A phenylalanine sits amid the charged side chains of a helical surface on the chromosomal replication initiator protein DnaA from Clostridia. That surface is the target of an 89-residue helical minibinder. All structures here are predictions, and each verdict on binding comes from scoring a modelled interface, not from measurement.

Target: MSDQEIAEKMVEIVDEFQRQTGMPDEVADNVVRHCFRKMELIDAPAEYILLLLPDELKNACFRSWINKRTMELVKKKEAVANVQLV

Starting binder: PLSKKEREREKMLKKIEKAGTKLAETLADAILSAEESDDGSLSEEEREELTDAGDEFEDDIREAVPDDGEADAFVRGGKSKVDDVLSEL

Folding the sequences together gives this model.
């Protein structure tokens, strides 16, 4: 697979990821690049990484979302506890 | 206006969000409980509750998401956070 073919596939993946998540272009591009670099550590061909990347993006996006939601809830629960002590 | 497929996708995403929020509530309670404990750790009962919440999350996702590969991605994402909390606390 040529560098040009890889780049074209990456654009397609970023566009679809954006469509599914509503993220700004820059954010979506950064997330996709991060996941691609992580999958390169698996020592797999680029073609195989690109085939699997859409599912890995869903994993990465949801991991980020669940962590953020958890921390938001921690802060809300702490605020409620502090009000009750007053 | 949304197509039938887009409407079904939106409903699926809302179910995923609901399942994830329920998991996040349990995770948040565990984090706060550990912060309030003397040694900053979770009890064995609390660890079991997190594991059970992760399993319940998986059940919710697999019911909501018909494609197995897509469901697996969300399940791994949510259970990864459960594992992180269990390893840290």
């Amino acid at each position: 697979m040529s560098d040009q073919e890889i780049a074209e596939k990456m654009v397609e993946i970023v566009d679809e990821f954006q469509r599914q998540t509503g993220m700004p272009d820059e954010v979506a591009d950064n997330v996709v690049r991060h996941c691609f670099r992580k999958m390169e550590l698996i020592d797999a061909p680029a073609e195989y990484i690109l085939l699997l990347l859409p599912d890995e993006l869903k994993n990465a996006c949801f991991r980020s979302w669940i962590n953020k939601r958890t921390m938001e809830l921690v802060k809300k629960k702490e605020a409620v506890a502090n009000v009750q002590l007053v | 206006p949304l197509s039938k497929k887009e409407r079904e996708r939106e409903k699926m995403l809302k179910k995923i969000e609901k399942a994830g929020t329920k998991l996040a509530e349990t995770l948040a309670d565990a984090i706060l409980s550990a912060e309030e404990s003397d040694d900053g750790s979770l009890s064995e009962e609390e660890r079991e509750e997190l594991t059970d919440a992760g399993d319940e999350f998986e059940d919710d996702i697999r019911e909501a998401v018909p494609d197995d590969g897509e469901a697996d991605a969300f399940v791994r994402g949510g259970k990864s956070k459960v594992d992180d909390v269990l390893s840290e606390l």

Each step edits the baseline, the best design so far.

## Step 1: Positions 9 and 73

Arg9→Pro/Ala73→Phe scores below the baseline, and the binder cannot be placed reliably. Proline removes a charge near target Lys58 but may disrupt helix 1. Phenylalanine adds bulk where Ala73, in helix 3, rests against target Asp55.

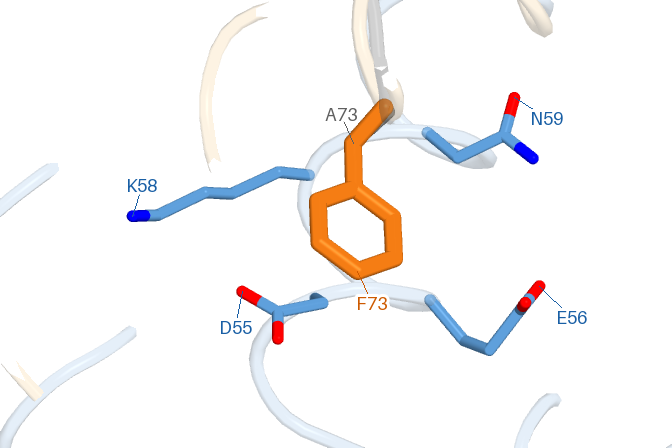
Ala73→Phe near target Asp55, Lys58 and Asn59, with the old side chain gray, the new one orange and target residues blue. Throughout, dashed lines are the polar contacts of just the one model drawn; the discussion ignores those that don't recur across predictions.

## Step 2: Positions 9, 31 and 81

Arg9→Gly/Ile31→Trp/Lys81→Met also scores below the baseline, with an uncertain pose. Methionine cannot reproduce the side-chain hydrogen bond from Lys81 to target Asn67. Tryptophan may crowd target Val74, and glycine may loosen helix 1.

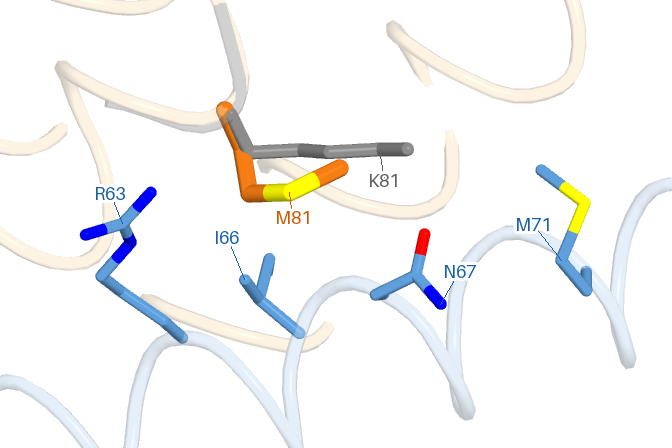
Lys81→Met overlaid on the earlier pose, near target Arg63, Ile66 and Asn67.

## Step 3: Positions 20 and 25

With Gly20→Trp/Glu25→Tyr, the design scores far below the baseline and has no dependable pose. Binder Gly20 grazes target Phe62, Trp65 and Ile66, perhaps leaving too little room for tryptophan. Tyrosine removes the charge behind Glu25's salt bridge to target Lys77.

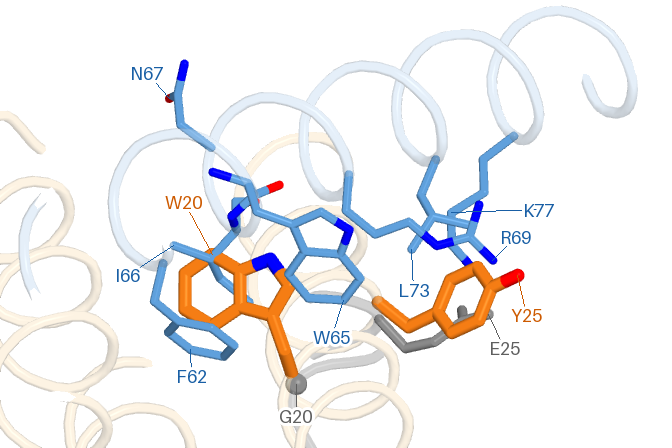
Gly20→Trp/Glu25→Tyr overlaid on the earlier pose, near target Phe62, Trp65 and Lys77.

## Step 4: Positions 25 and 28

Glu25→Tyr/Ala28→Asn scores far below the baseline, again without a trustworthy pose. Besides giving up that salt bridge, it puts a larger, polar group where Ala28 nestles against target Leu73, Val74 and Lys77, probably a poor match for this largely nonpolar patch.

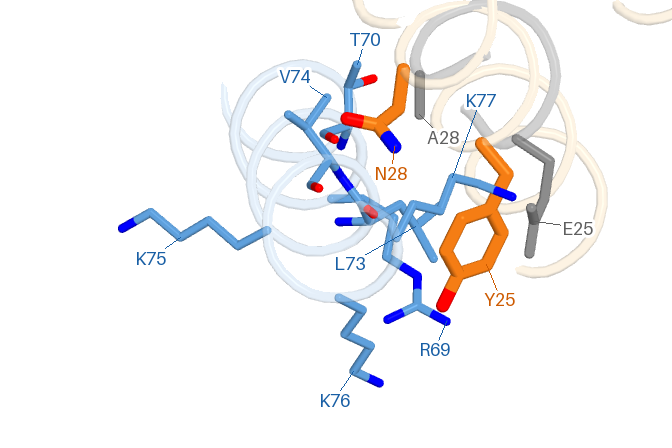
Glu25→Tyr/Ala28→Asn overlaid on the earlier pose, near target Leu73, Val74 and Lys77.

## Step 5: Positions 9, 24 and 32

Arg9→Tyr/Ala24→Phe/Leu32→Glu scores far below the baseline, leaving the placement unresolved. Binder Ala24 lies against target Arg69 and Thr70, where a ring may not fit. Leu32 covers target Val74, Lys77 and Glu78, so glutamate would bring like charges together.

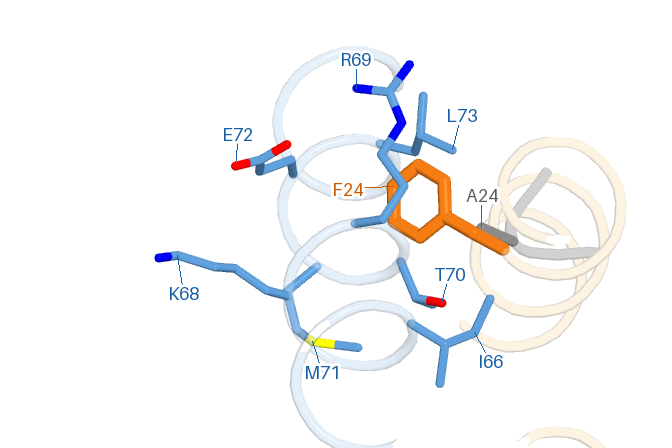
Ala24→Phe overlaid on the earlier pose, near target Arg69 and Thr70.

## Step 6: Positions 32 and 77

For Leu32→Gly/Gly77→Tyr, the design scores far below the baseline and no credible pose emerges. Glycine strips away the leucine's nonpolar contacts. Binder Gly77 skims target Asn59, Phe62, Arg63 and Ile66, and tyrosine may overfill that gap.

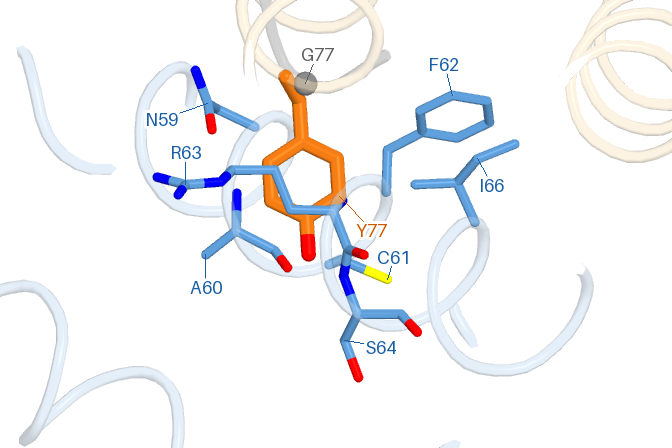
Gly77→Tyr overlaid on the earlier pose, near target Asn59, Phe62 and Arg63.

## Step 7: Positions 31 and 73

Ile31→Met/Ala73→His scores about level with the baseline and is not kept. Binder residue 31 shifts from target Val74 to Met71, while His73 adds a hydrogen bond to target Asp55. Binder Glu70 loses its salt bridge to target Lys58, so gains and losses may cancel.

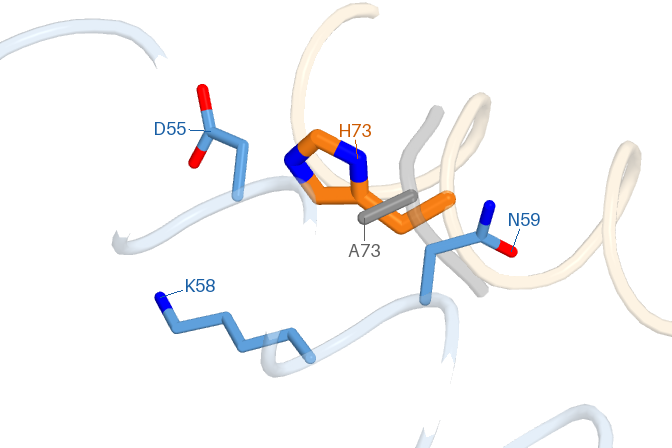
Ala73→His beside target Asp55, Lys58 and Asn59.

## Step 8: Positions 27 and 77

Leu27→Arg/Gly77→Ala scores above the baseline and replaces it. Leu27 only brushed target Ile66 and Thr70; arginine lies along both and hydrogen-bonds to target Asn67 and Thr70. Binder Ala77 now meets target Asn59, Phe62 and Arg63, suggesting that a methyl group suits the gap. Either edit could supply the gain, which comes despite binder Ser80 losing contact with target Arg63.

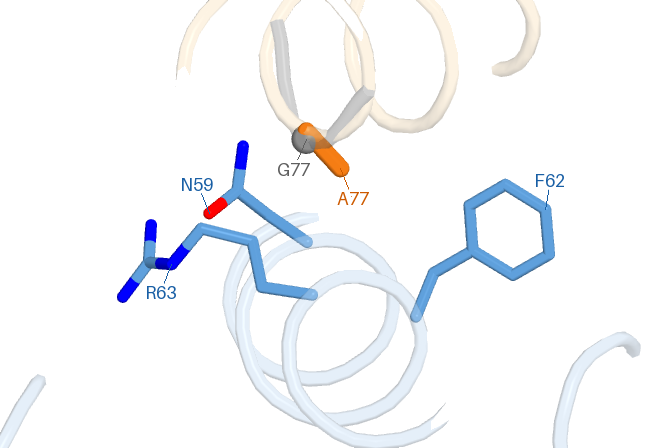
Gly77→Ala beside target Asn59, Phe62 and Arg63, with the old binder overlaid on the new pose.

## Step 9: Positions 1 and 25

Pro1→Val/Glu25→Lys scores far below the baseline, and the pose becomes doubtful. The binder's terminal proline only grazes target Ile42. The likelier cause is the charge reversal, which would turn attraction to target Lys77 into repulsion.

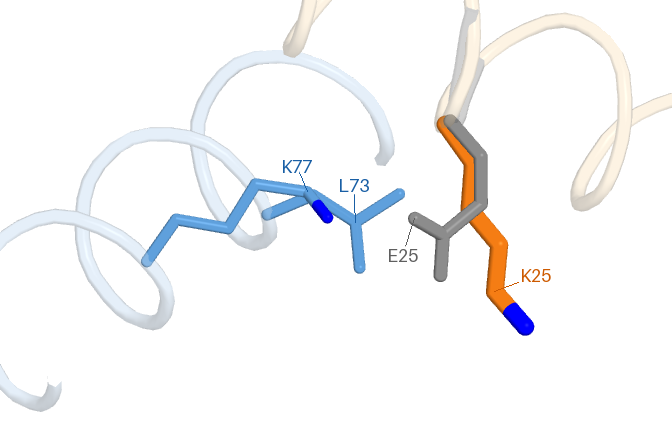
Glu25→Lys overlaid on the earlier pose, near target Leu73 and Lys77.

## Step 10: Positions 21 and 74

Thr21→Glu/Phe74→Tyr scores far above the baseline, and both edits carry forward. Binder Thr21 hardly reached target Trp65, Arg69 and Leu73, whereas the longer, acidic glutamate forms a salt bridge with Arg69. Binder Tyr74 keeps the aromatic contact with target Phe62. The bridge is a plausible explanation, though it is not tested alone.

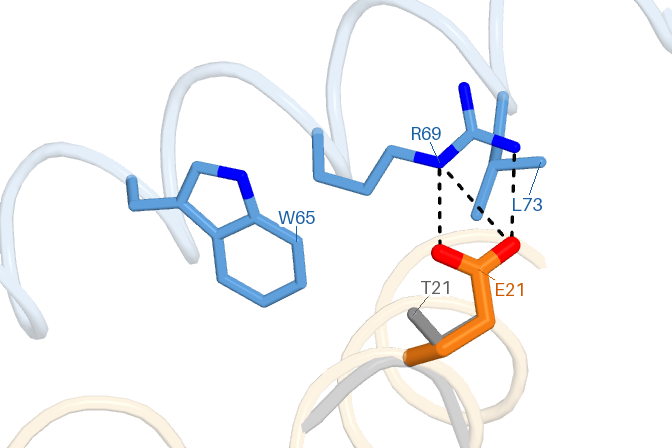
Thr21→Glu beside target Trp65, Arg69 and Leu73, with the old binder overlaid on the new pose.

## Step 11: Positions 24, 25 and 76

Ala24→Gln/Glu25→Asn/Arg76→Met scores far below the baseline, with no reliable placement. It removes the charges that pair binder Glu25 with target Lys77 and binder Arg76 with target Glu56. Glutamine may also crowd target Arg69.

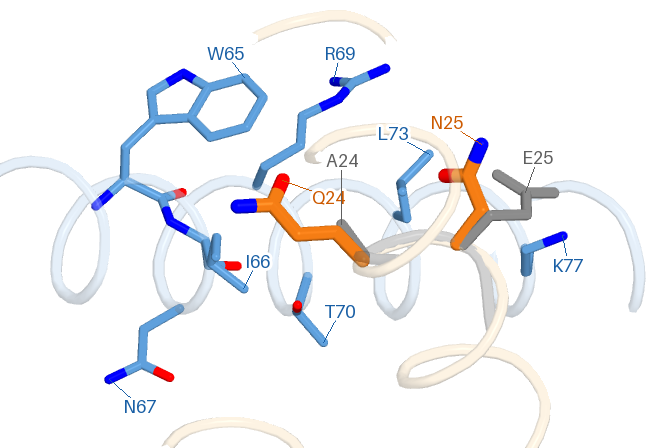
Ala24→Gln/Glu25→Asn overlaid on the earlier pose, near target Arg69, Thr70 and Lys77.

## Step 12: Positions 23 and 27

Leu23→Met/Arg27→Leu scores roughly even with the baseline, which stays. Arginine's hydrogen bonds vanish, but Met23 meets target Ile66 more fully, and binder Ser80 and Lys81 hydrogen-bond to target Arg63 and Asn67. Arg27 thus appears replaceable when other contacts compensate.

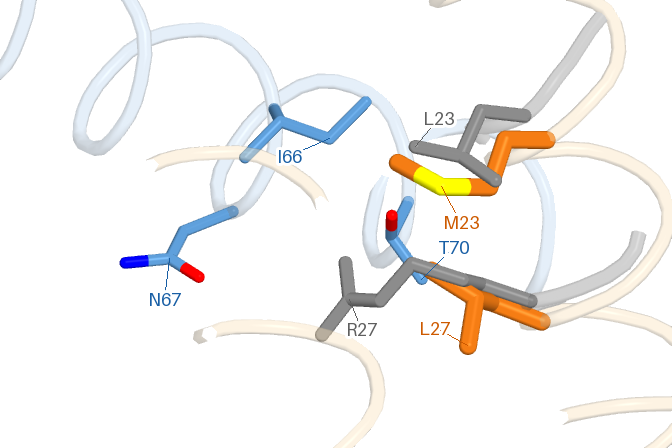
Leu23→Met/Arg27→Leu beside target Ile66, Asn67 and Thr70.

## Step 13: Positions 28 and 35

Ala28→Leu/Glu35→Lys scores far below the baseline and yields no convincing pose. Lysine should relieve the like-charge pairing with target Glu78, so suspicion falls on leucine. Together with step 4, this suggests little room beside target Leu73 and Val74, whatever the polarity.

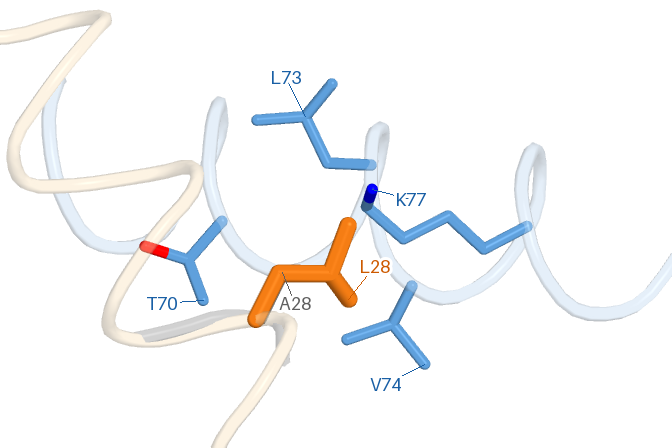
Ala28→Leu overlaid on the earlier pose, near target Leu73, Val74 and Lys77.

## Step 14: Positions 4, 16 and 87

Lys4→Arg/Ile16→Val/Ser87→Asp scores above the baseline and takes its place. Binder Val16 touches target Phe62, as isoleucine did, and binder residues 4 and 87 make no consistent target contact before or after. The contacts do not explain this gain.

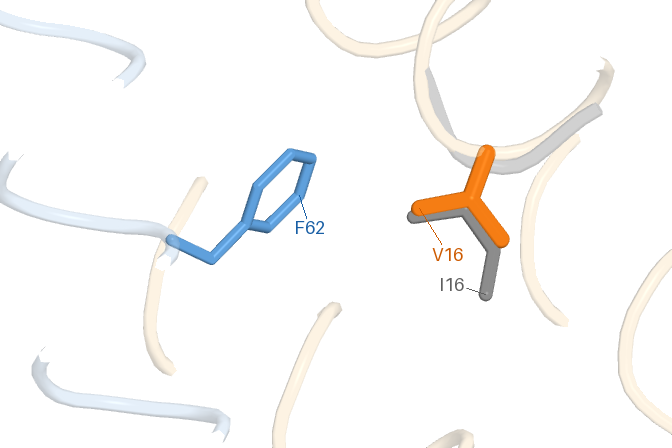
Ile16→Val beside target Phe62.

## Step 15: Positions 73 and 74

With Ala73→His/Tyr74→Phe, the design scores far below the baseline. Binder Ala73 touched target Asp55 and made a backbone hydrogen bond to target Asn59; histidine only skims them. Binder Phe74 keeps target Phe62 but loses the tyrosine's contact with Lys58. The same pair of residues was tolerated in step 7, so the cost may reflect losing tyrosine or a changed context for histidine.

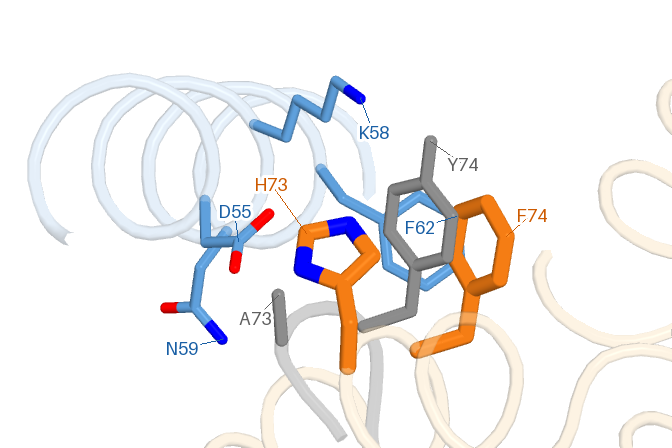
Ala73→His/Tyr74→Phe beside target Asp55, Lys58, Asn59 and Phe62.

## Step 16: Positions 24 and 57

Ala24→Gln/Phe57→Arg scores far below the baseline, its pose indeterminate. Glutamine again enlarges the residue facing target Arg69 and Thr70. Arginine replaces helix 2's aromatic contact with target Phe62 with a charged group, and either change could be responsible.

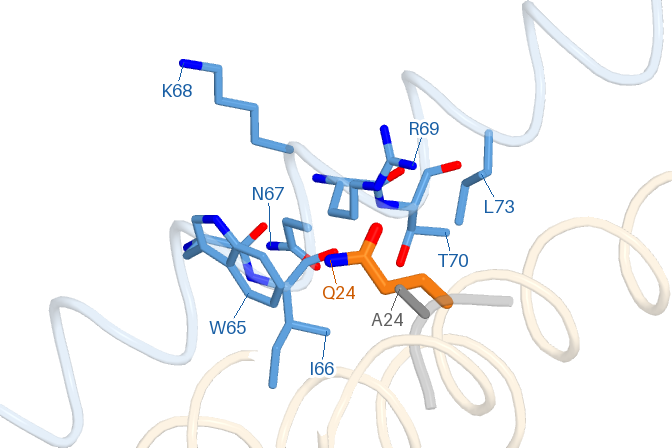
Ala24→Gln overlaid on the earlier pose, near target Arg69 and Thr70.

## What the target favors

The best design comes from step 14 and carries Lys4→Arg/Ile16→Val/Thr21→Glu/Leu27→Arg/Phe74→Tyr/Gly77→Ala/Ser87→Asp. It scores far above the starting binder, with a confidently predicted interface.

Final binder: PLSRKEREREKMLKKVEKAGEKLAETRADAILSAEESDDGSLSEEEREELTDAGDEFEDDIREAVPDDGEADAYVRAGKSKVDDVLDEL

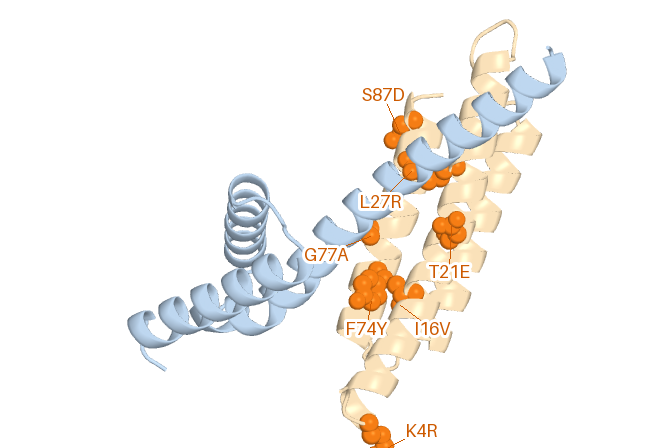
The final complex, with the target pale blue, the binder pale orange and side chains that differ from the start as orange spheres.

The predictions favor surrounding target Phe62 with nonpolar and aromatic groups, supplied by binder Val16, Phe57, Tyr74 and Ala77, and covering target Val74 with binder Ile31 and Leu32. They favor complementary charges alongside: binder Glu21 for target Arg69, binder Glu25 and Asp29 for target Lys77, and binder Arg76 for target Glu56. Binder Arg27 and Lys81 lie across target Ile66 and Asn67, although the arginine seems optional.

Where the helices approach closely, the models prefer small residues: glycine at binder position 20 and alanine at 24, 28, 73 and 77. Because edits always come in groups, these preferences remain inferences. The changes to avoid, on these predictions, are adding bulk at those tight positions, removing the binder's acid at 25, and trading its nonpolar side chain at 32 or 57 for a charged one.